Biochemist: Which surface does this 92-residue minibinder cover on its target, a MarR family transcriptional regulator?

The target sequence is MGKNKRPADIYLRFLQLAEALRGLPALPSLDPLEDRILAFIARAGQEQQRLSVRDLMAQSEFGSPAMLHTRLKSMREKGWIVLADTEDPRRKQVELSQAAWLHFDKLSKCLVQATRDK

The starting binder is SREEEELRRALEEAESVDELVRVAERLERRGFMPREYVERARFLVREAREAEESGEMSAERKKRFLENLKFFLGSAMYEYRMMMRRRRRRRQ

Here is the predicted structure of the unmutated complex.
Amino acid sequence: MGKNKRPADIYLRFLQLAEALRGLPALPSLDPLEDRILAFIARAGQEQQRLSVRDLMAQSEFGSPAMLHTRLKSMREKGWIVLADTEDPRRKQVELSQAAWLHFDKLSKCLVQATRDK
Amino acid sequence: SREEEELRRALEEAESVDELVRVAERLERRGFMPREYVERARFLVREAREAEESGEMSAERKKRFLENLKFFLGSAMYEYRMMMRRRRRRRQ
Repeated sequence: MGKNKRPADIYLRFLQLAEALRGLPALPSLDPLEDRILAFIARAGQEQQRLSVRDLMAQSEFGSPAMLHTRLKSMREKGWIVLADTEDPRRKQVELSQAAWLHFDKLSKCLVQATRDK
Repeated sequence: SREEEELRRALEEAESVDELVRVAERLERRGFMPREYVERARFLVREAREAEESGEMSAERKKRFLENLKFFLGSAMYEYRMMMRRRRRRRQ
């Protein structure tokens, strides 16, 4: 193909594909702070690191403990995260839900597809 | 052309993802749609079917996906027509 190609074309193609799959799975939107909290939780999950609510409250960039608690409740109700039991009943682990993992899997497939010119 | 317009309407009026992909394939064979858009449409249908098999597809979600796919393919046809108009002007 003799077309001019820009690096941005891949990203724009990704956006188009991702938009076509909007709502699969059906997870309600997150606000910008919730997105940052989700990214932090997701990174811990990739590294198989335990992450408690206390660990999140120690991150001052996520706001006050009360604001964080409210946001975690919202994210849980929306289906993005779950609280899992540990061998220590005083510490709950914060994890991505199965639906959240499937959502990121779909986005990853869109990225791979977007890099295929043909 | 009349054929292009008839196929474009068939795309808009399709009632299933399978019908929509068949119409898109006809558009591509007749030179009205780039092949890569048909390949991307097939990818999107595969991903939607996986979501359906995992229980993530309500009837409303299926309908919304059909509309999203129509928008995706309609955008491809519009872009193709604009490219063809520019090539005709260049040749004069």

Structural biologist: It covers two helical stretches of the target, roughly Arg13 to Leu21 and Leu102 to Gln113, and the loops that follow them. Leu17, Ala20, Leu21 and Leu24 form a hydrophobic patch, bordered by positively charged Arg13, Lys106 and Lys109. The binder meets it with helices 3 and 4 and the loop between them. Every structure and outcome here is computed, and none is measured.

Biochemist: Taking the starting design as the parent, what does Y37A/F65W do?

Structural biologist: Predicted affinity decreases sharply. In the parent, binder Tyr37 on helix 3 grazes target Gln16, and Phe65 on helix 4 lies at the edge of Ala20, Leu21 and Leu24. The mutant cannot be placed reliably on the target. A cavity at 37 or crowding at 65 could be responsible, but such light contacts settle little.

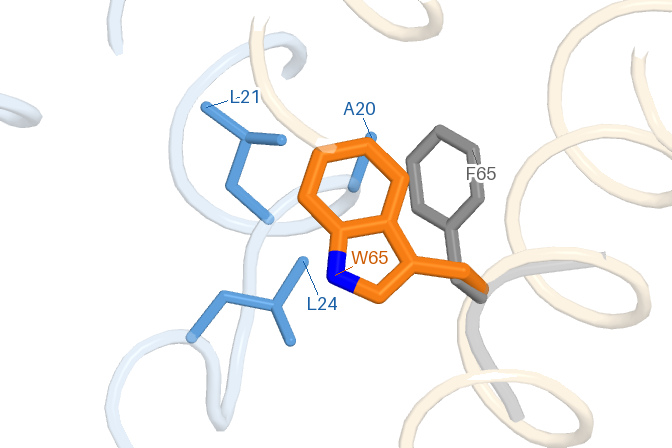
F65W overlaid on the parent's pose near target Ala20, Leu21 and Leu24, with the old side chain gray, the new one orange and target residues blue. These views use one predicted model apiece and draw its polar contacts as dashes; the text counts only contacts that most of the models share.

Biochemist: What about F43L/N68K?

Structural biologist: It is a much poorer predicted binder, with no dependable docked position. Binder Phe43 on helix 3 normally rests against target Leu17, Lys109, Cys110 and Gln113, while Asn68 on helix 4 hydrogen-bonds to the backbone of Ala20. Leucine offers less surface than the ring, and lysine is probably too long to reproduce that bond.

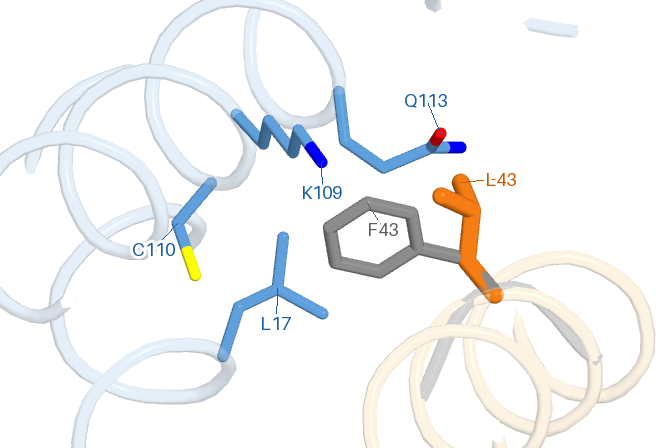
F43L overlaid on the parent's pose, with target Leu17, Lys109, Cys110 and Gln113.

Biochemist: And F43Q/E47W?

Structural biologist: Computed binding goes down steeply. Binder Glu47, a turn along from Phe43, lies against target Leu21, forms salt bridges with Lys106 and Lys109, and makes a backbone hydrogen bond with Lys106. Tryptophan removes its charge, while glutamine makes position 43 polar. Either could explain why no convincing complex emerges.

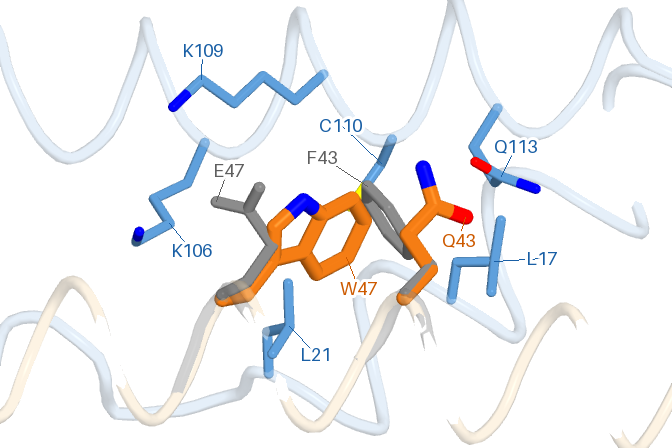
F43Q/E47W overlaid on the parent's pose, with target Leu17, Leu21, Lys106, Lys109, Cys110 and Gln113.

Biochemist: How does M57V/N68L fare?

Structural biologist: It ranks far lower, and its placement is uncertain. Met57 reaches from the binder's loop to target Leu24, which the shorter valine may miss. Leucine is about the size of Asn68, but its side chain cannot hydrogen-bond to the Ala20 backbone.

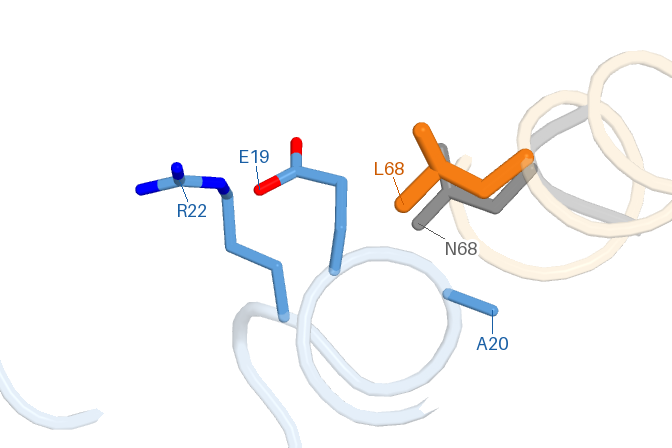
N68L overlaid on the parent's pose, with target Glu19, Ala20 and Arg22.

Biochemist: What happens with L44Y/E47Y?

Structural biologist: The design is predicted to bind much worse. Leu44, on binder helix 3, nestles against target Leu17, Ala20 and Leu21. Tyrosine may be too bulky there, and at 47 it gives up the charge that pairs with the lysines. Without a trustworthy model of the complex, both explanations are inferences.

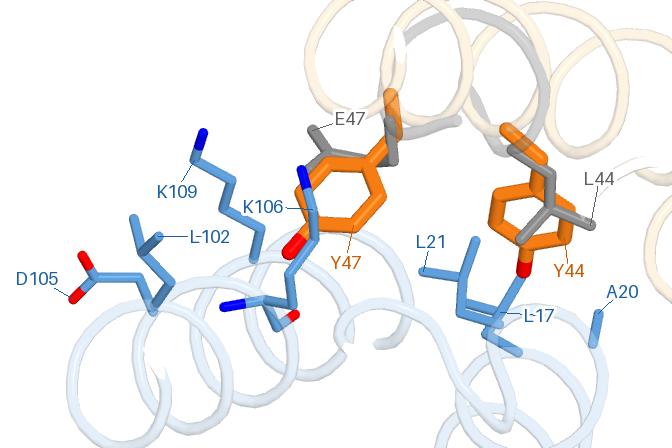
L44Y/E47Y overlaid on the parent's pose, with target residues including Leu17, Ala20, Leu21, Lys106 and Lys109.

Biochemist: What does A51T/R61T give?

Structural biologist: Predicted affinity increases, and this becomes the parent. Ala51 on binder helix 3 only brushes target Lys106, whereas Thr51 hydrogen-bonds to it and also contacts Leu24. Threonine's hydroxyl and methyl groups suit such a mixed surface. On helix 4, Thr61 keeps arginine's contact with Leu24, loses the one with Ala26 and removes a positive charge. Either mutation, or both, may contribute.

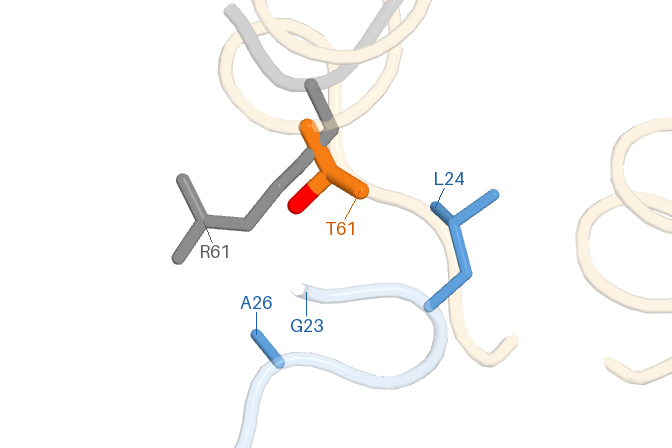
R61T beside target Gly23, Leu24 and Ala26.

Biochemist: On that parent, what about R40G/N68F?

Structural biologist: It ranks far lower and finds no well-defined position. Arg40, on binder helix 3, lies against target Leu17 and the like-charged Arg13. Glycine removes that repulsion, but also the packing, and it tends to destabilize helices. Phenylalanine at 68 puts a large nonpolar ring where a small amide meets the target's backbone.

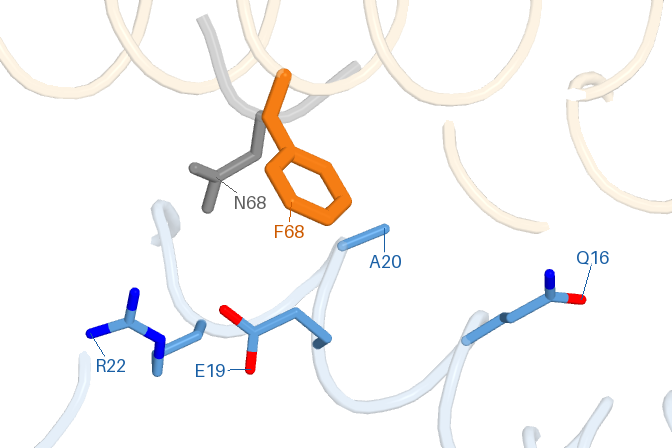
N68F beside target Gln16, Glu19, Ala20 and Arg22.

Biochemist: And S54F/F65L?

Structural biologist: Computed binding goes down. Phe54 on binder helix 3 makes firm contact with target Leu102, which serine only skims. However, Phe65 sits against Leu24 in this parent, and Leu65 only brushes Leu24 and Ala20. Looser packing at 65 may outweigh the new contact, though Phe54 could carry its own cost.

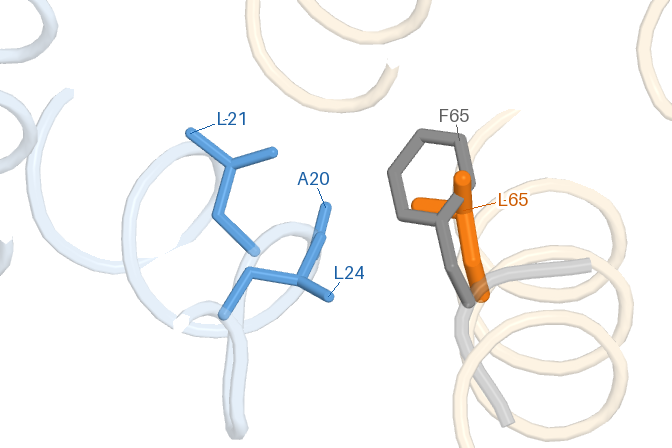
F65L beside target Ala20, Leu21 and Leu24.

Biochemist: What is the result of E39K/E56W?

Structural biologist: Predicted affinity is essentially unchanged, so the parent stays. Lys39 on binder helix 3 trades a faint contact with target Asp117 for a closer one with Lys118. In the loop, Trp56 spreads over Pro25, Gln98, Ala99 and Leu102, a patch that glutamate hardly reaches. The extra contact at these edges brings no net predicted gain.

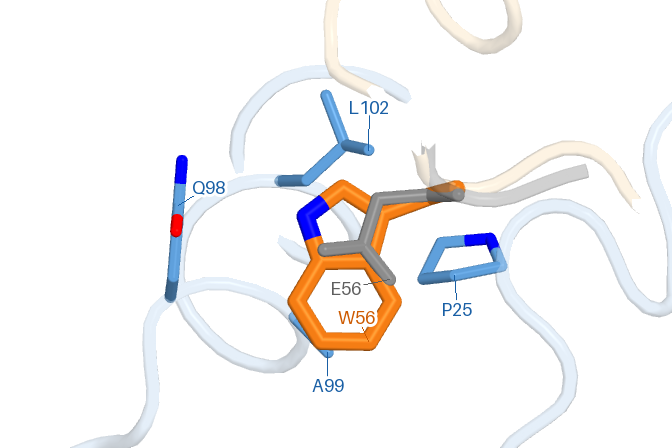
E56W beside target Pro25, Gln98, Ala99 and Leu102.

Biochemist: How about A48F/T61D?

Structural biologist: It ranks about level with the parent and is not kept. Phe48 on binder helix 3 leans on target Leu24 more fully than alanine does, while Asp61 lets go of Leu24 and just grazes Ala26. The changes may cancel, or neither may matter much.

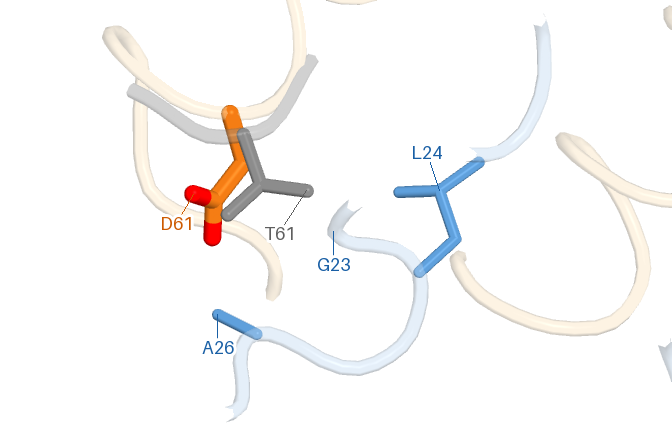
T61D beside target Gly23, Leu24 and Ala26.

Biochemist: What does E36Q/L44V do?

Structural biologist: It is a poorer predicted binder. Val44 still contacts target Ala20 and Leu21 but falls short of Leu17. Position 36, also on helix 3, merely shifts a faint contact from Asp117 to Lys118. Binder Arg40 gains a hydrogen bond to Gln16, while Asn68 loses its bond to Ala20. I suspect the shorter side chain at 44 unsettles the hydrophobic center.

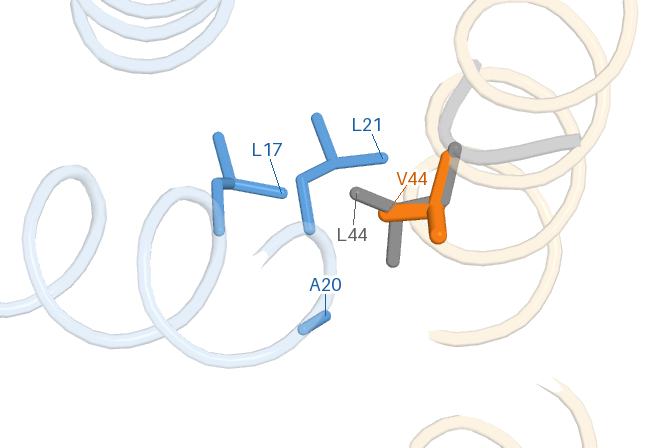
L44V beside target Leu17, Ala20 and Leu21.

Biochemist: And E56D/R86W?

Structural biologist: Computed binding holds roughly steady, and the parent stays. Binder Asp56 retains only a glancing contact with target Leu102, and position 86 on helix 4 has no lasting target contact with either side chain. Thr61 also slips off Leu24, again suggesting that this contact is dispensable.

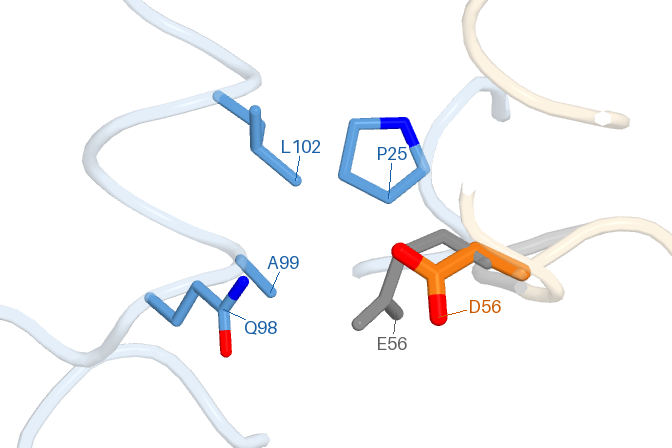
E56D beside target Pro25, Gln98, Ala99 and Leu102.

Biochemist: Where does F43V/T61F rank?

Structural biologist: Far lower, with no reliable binding arrangement. Valine probably cannot span target Lys109, Cys110 and Gln113 as binder Phe43 does in this parent, and its branched side chain suits a helix less well. A ring at 61 might also crowd Leu24.

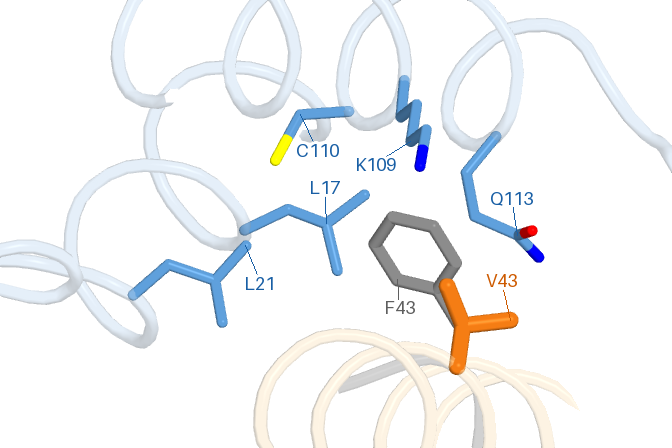
F43V overlaid on the parent's pose, with target Leu17, Leu21, Lys109, Cys110 and Gln113.

Biochemist: What about E47G/M57V?

Structural biologist: Predicted affinity decreases greatly, and the docking becomes uncertain. Glycine removes the side chain that pairs with target Lys106 and Lys109 and covers Leu21. Both small and large replacements of Glu47 now accompany steep drops, which points to a need for its charge. Still, M57V, which shortens the reach to Leu24, appears in an earlier steep drop too.

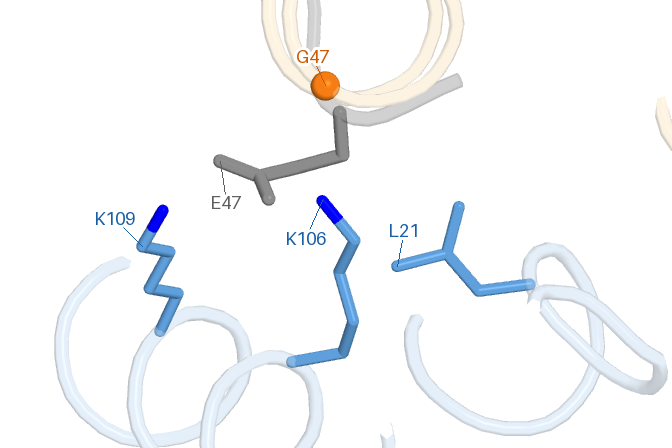
E47G overlaid on the parent's pose, with target Leu21, Lys106 and Lys109.

Biochemist: How does R40F/R86E come out?

Structural biologist: It is predicted to bind far worse, with no credible placement. Binder Arg86 has no steady target contact, so suspicion falls on the rigid ring replacing Arg40 beside target Arg13 and Leu17. The charge reversal at 86 could nonetheless act indirectly, and the contacts do not explain so large a drop.

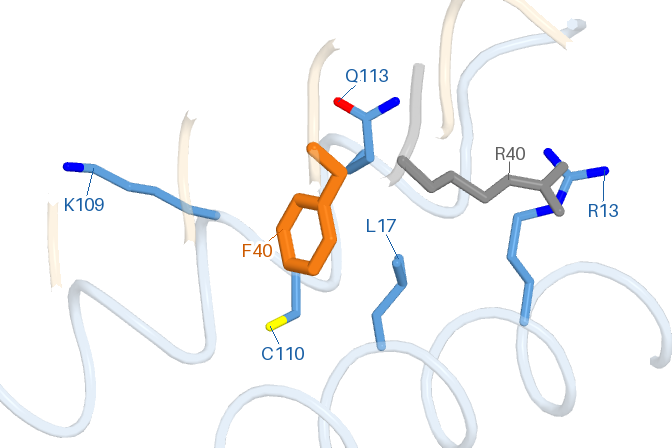
R40F with target Arg13, Leu17, Lys109, Cys110 and Gln113.

Biochemist: And E36Y/R40D?

Structural biologist: Computed binding goes up, making this the new parent. Binder Asp40 forms a salt bridge with target Arg13, where arginine faced a like charge. It also keeps contact with Leu17 and hydrogen-bonds to Gln113. Tyr36 lies against Lys118, whereas glutamate only skims Asp117. Turning repulsion into attraction is a plausible cause, though the tyrosine may share the credit.

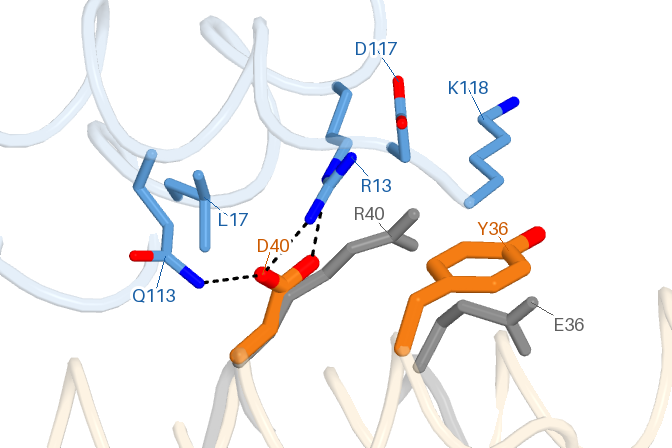
E36Y/R40D with target Arg13, Leu17, Gln113, Asp117 and Lys118.

Biochemist: From there, what does Y36D/D40Y do?

Structural biologist: It ranks lower. Binder Tyr40 contacts target Arg13, Leu17 and Gln113, but without the salt bridge or hydrogen bond. Asp36 hardly reaches Lys118, and Phe43 loses contact with Leu17. The same acid and ring, swapped, are predicted to bind worse, so placement seems to matter beyond overall charge.

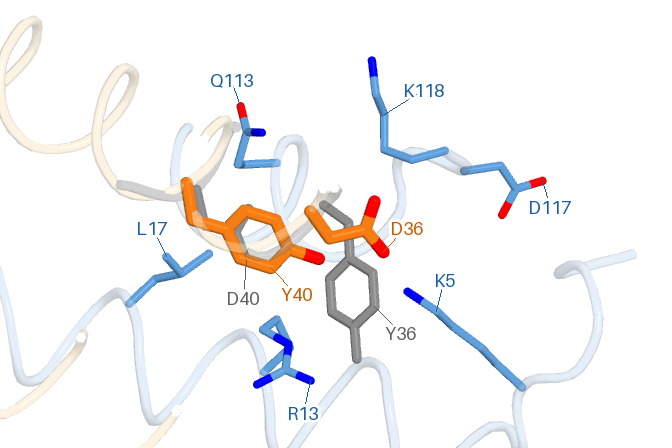
Y36D/D40Y with target residues including Arg13, Leu17, Gln113 and Lys118.

Biochemist: What about D40W/R90E?

Structural biologist: Predicted affinity decreases. Binder Trp40 rests on target Arg13, Gln16 and Leu17 but gives up aspartate's polar bonds. On helix 4, Asn68 loses both its hydrogen bond and its packing with Ala20, and Phe72 leaves Leu17, so the large ring may be shifting the fit. Position 90 has no steady target contact before or after.

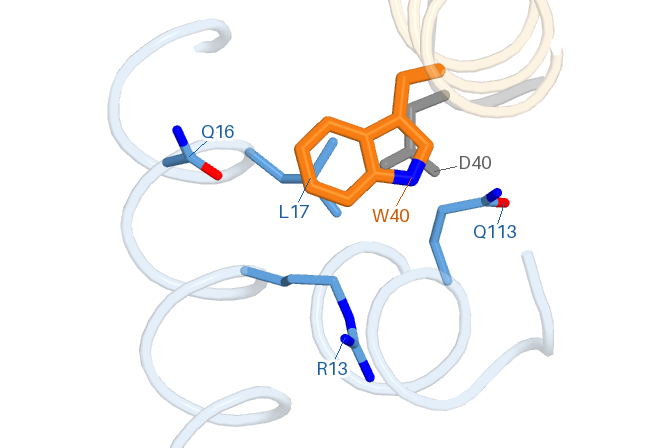
D40W beside target Arg13, Gln16, Leu17 and Gln113.

Biochemist: What does Y37R/R64K give?

Structural biologist: A better predicted binder, which becomes the parent. Binder Tyr37 has no steady target contact by this stage, whereas Arg37 hydrogen-bonds to target Gln16, and neighboring Tyr36 gains contact with Arg13. Arg37 is itself close to Arg13, but nearby Asp40 may soften that repulsion. Position 64 on helix 4 makes no lasting target contact either way, so Y37R is the likelier contributor.

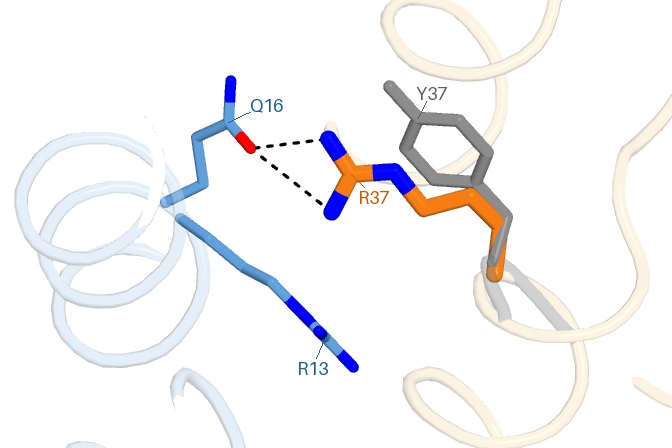
Y37R beside target Arg13 and Gln16.

Biochemist: Which design is best overall?

Structural biologist: That last one, which carries E36Y/Y37R/R40D/A51T/R61T/R64K. It ranks far higher than the starting design, and its interface is predicted with confidence.

Its sequence is SREEEELRRALEEAESVDELVRVAERLERRGFMPRYRVEDARFLVREARETEESGEMSAETKKKFLENLKFFLGSAMYEYRMMMRRRRRRRQ

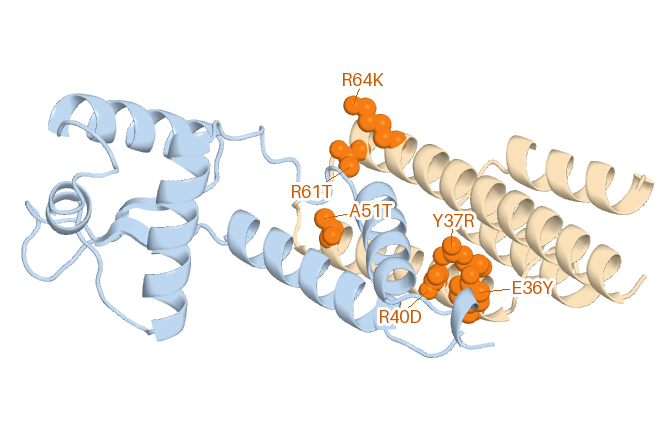
The final complex, with the target pale blue, the binder pale orange and side chains that differ from the start as orange spheres.

Biochemist: So what does this target want from a binder?

Structural biologist: Mutations come in pairs here, so individual preferences are inferred. The predictions favor a closely fitted hydrophobic center on helix 3, with binder Phe43 against target Leu17, Lys109, Cys110 and Gln113, and Leu44 against Leu17, Ala20 and Leu21. Binder Met57 and Phe65 cover target Leu24, and Phe72 covers Gln16, Leu17 and Ala20. Asn68 is favored beside Ala20, although its hydrogen bond is absent from the final model, so its compact shape may count as well.

Around that center, they favor acids facing the target's positive charges: Asp40 for Arg13, and Glu47, with Glu50 alongside, for Lys106 and Lys109. Binder Thr51 and Arg37 add hydrogen bonds to target Lys106 and Gln16, and Tyr36 supplies a ring against Arg13 and Lys118.

The predictions argue against shrinking Phe43, Met57 or Phe65, resizing Leu44, removing the charge at 47, replacing Asn68 with a longer or nonpolar side chain, or putting an aromatic ring at 40. Extra bulk at 48 or 56 brings no clear predicted benefit, so matching charge and shape looks more useful than simply adding contact.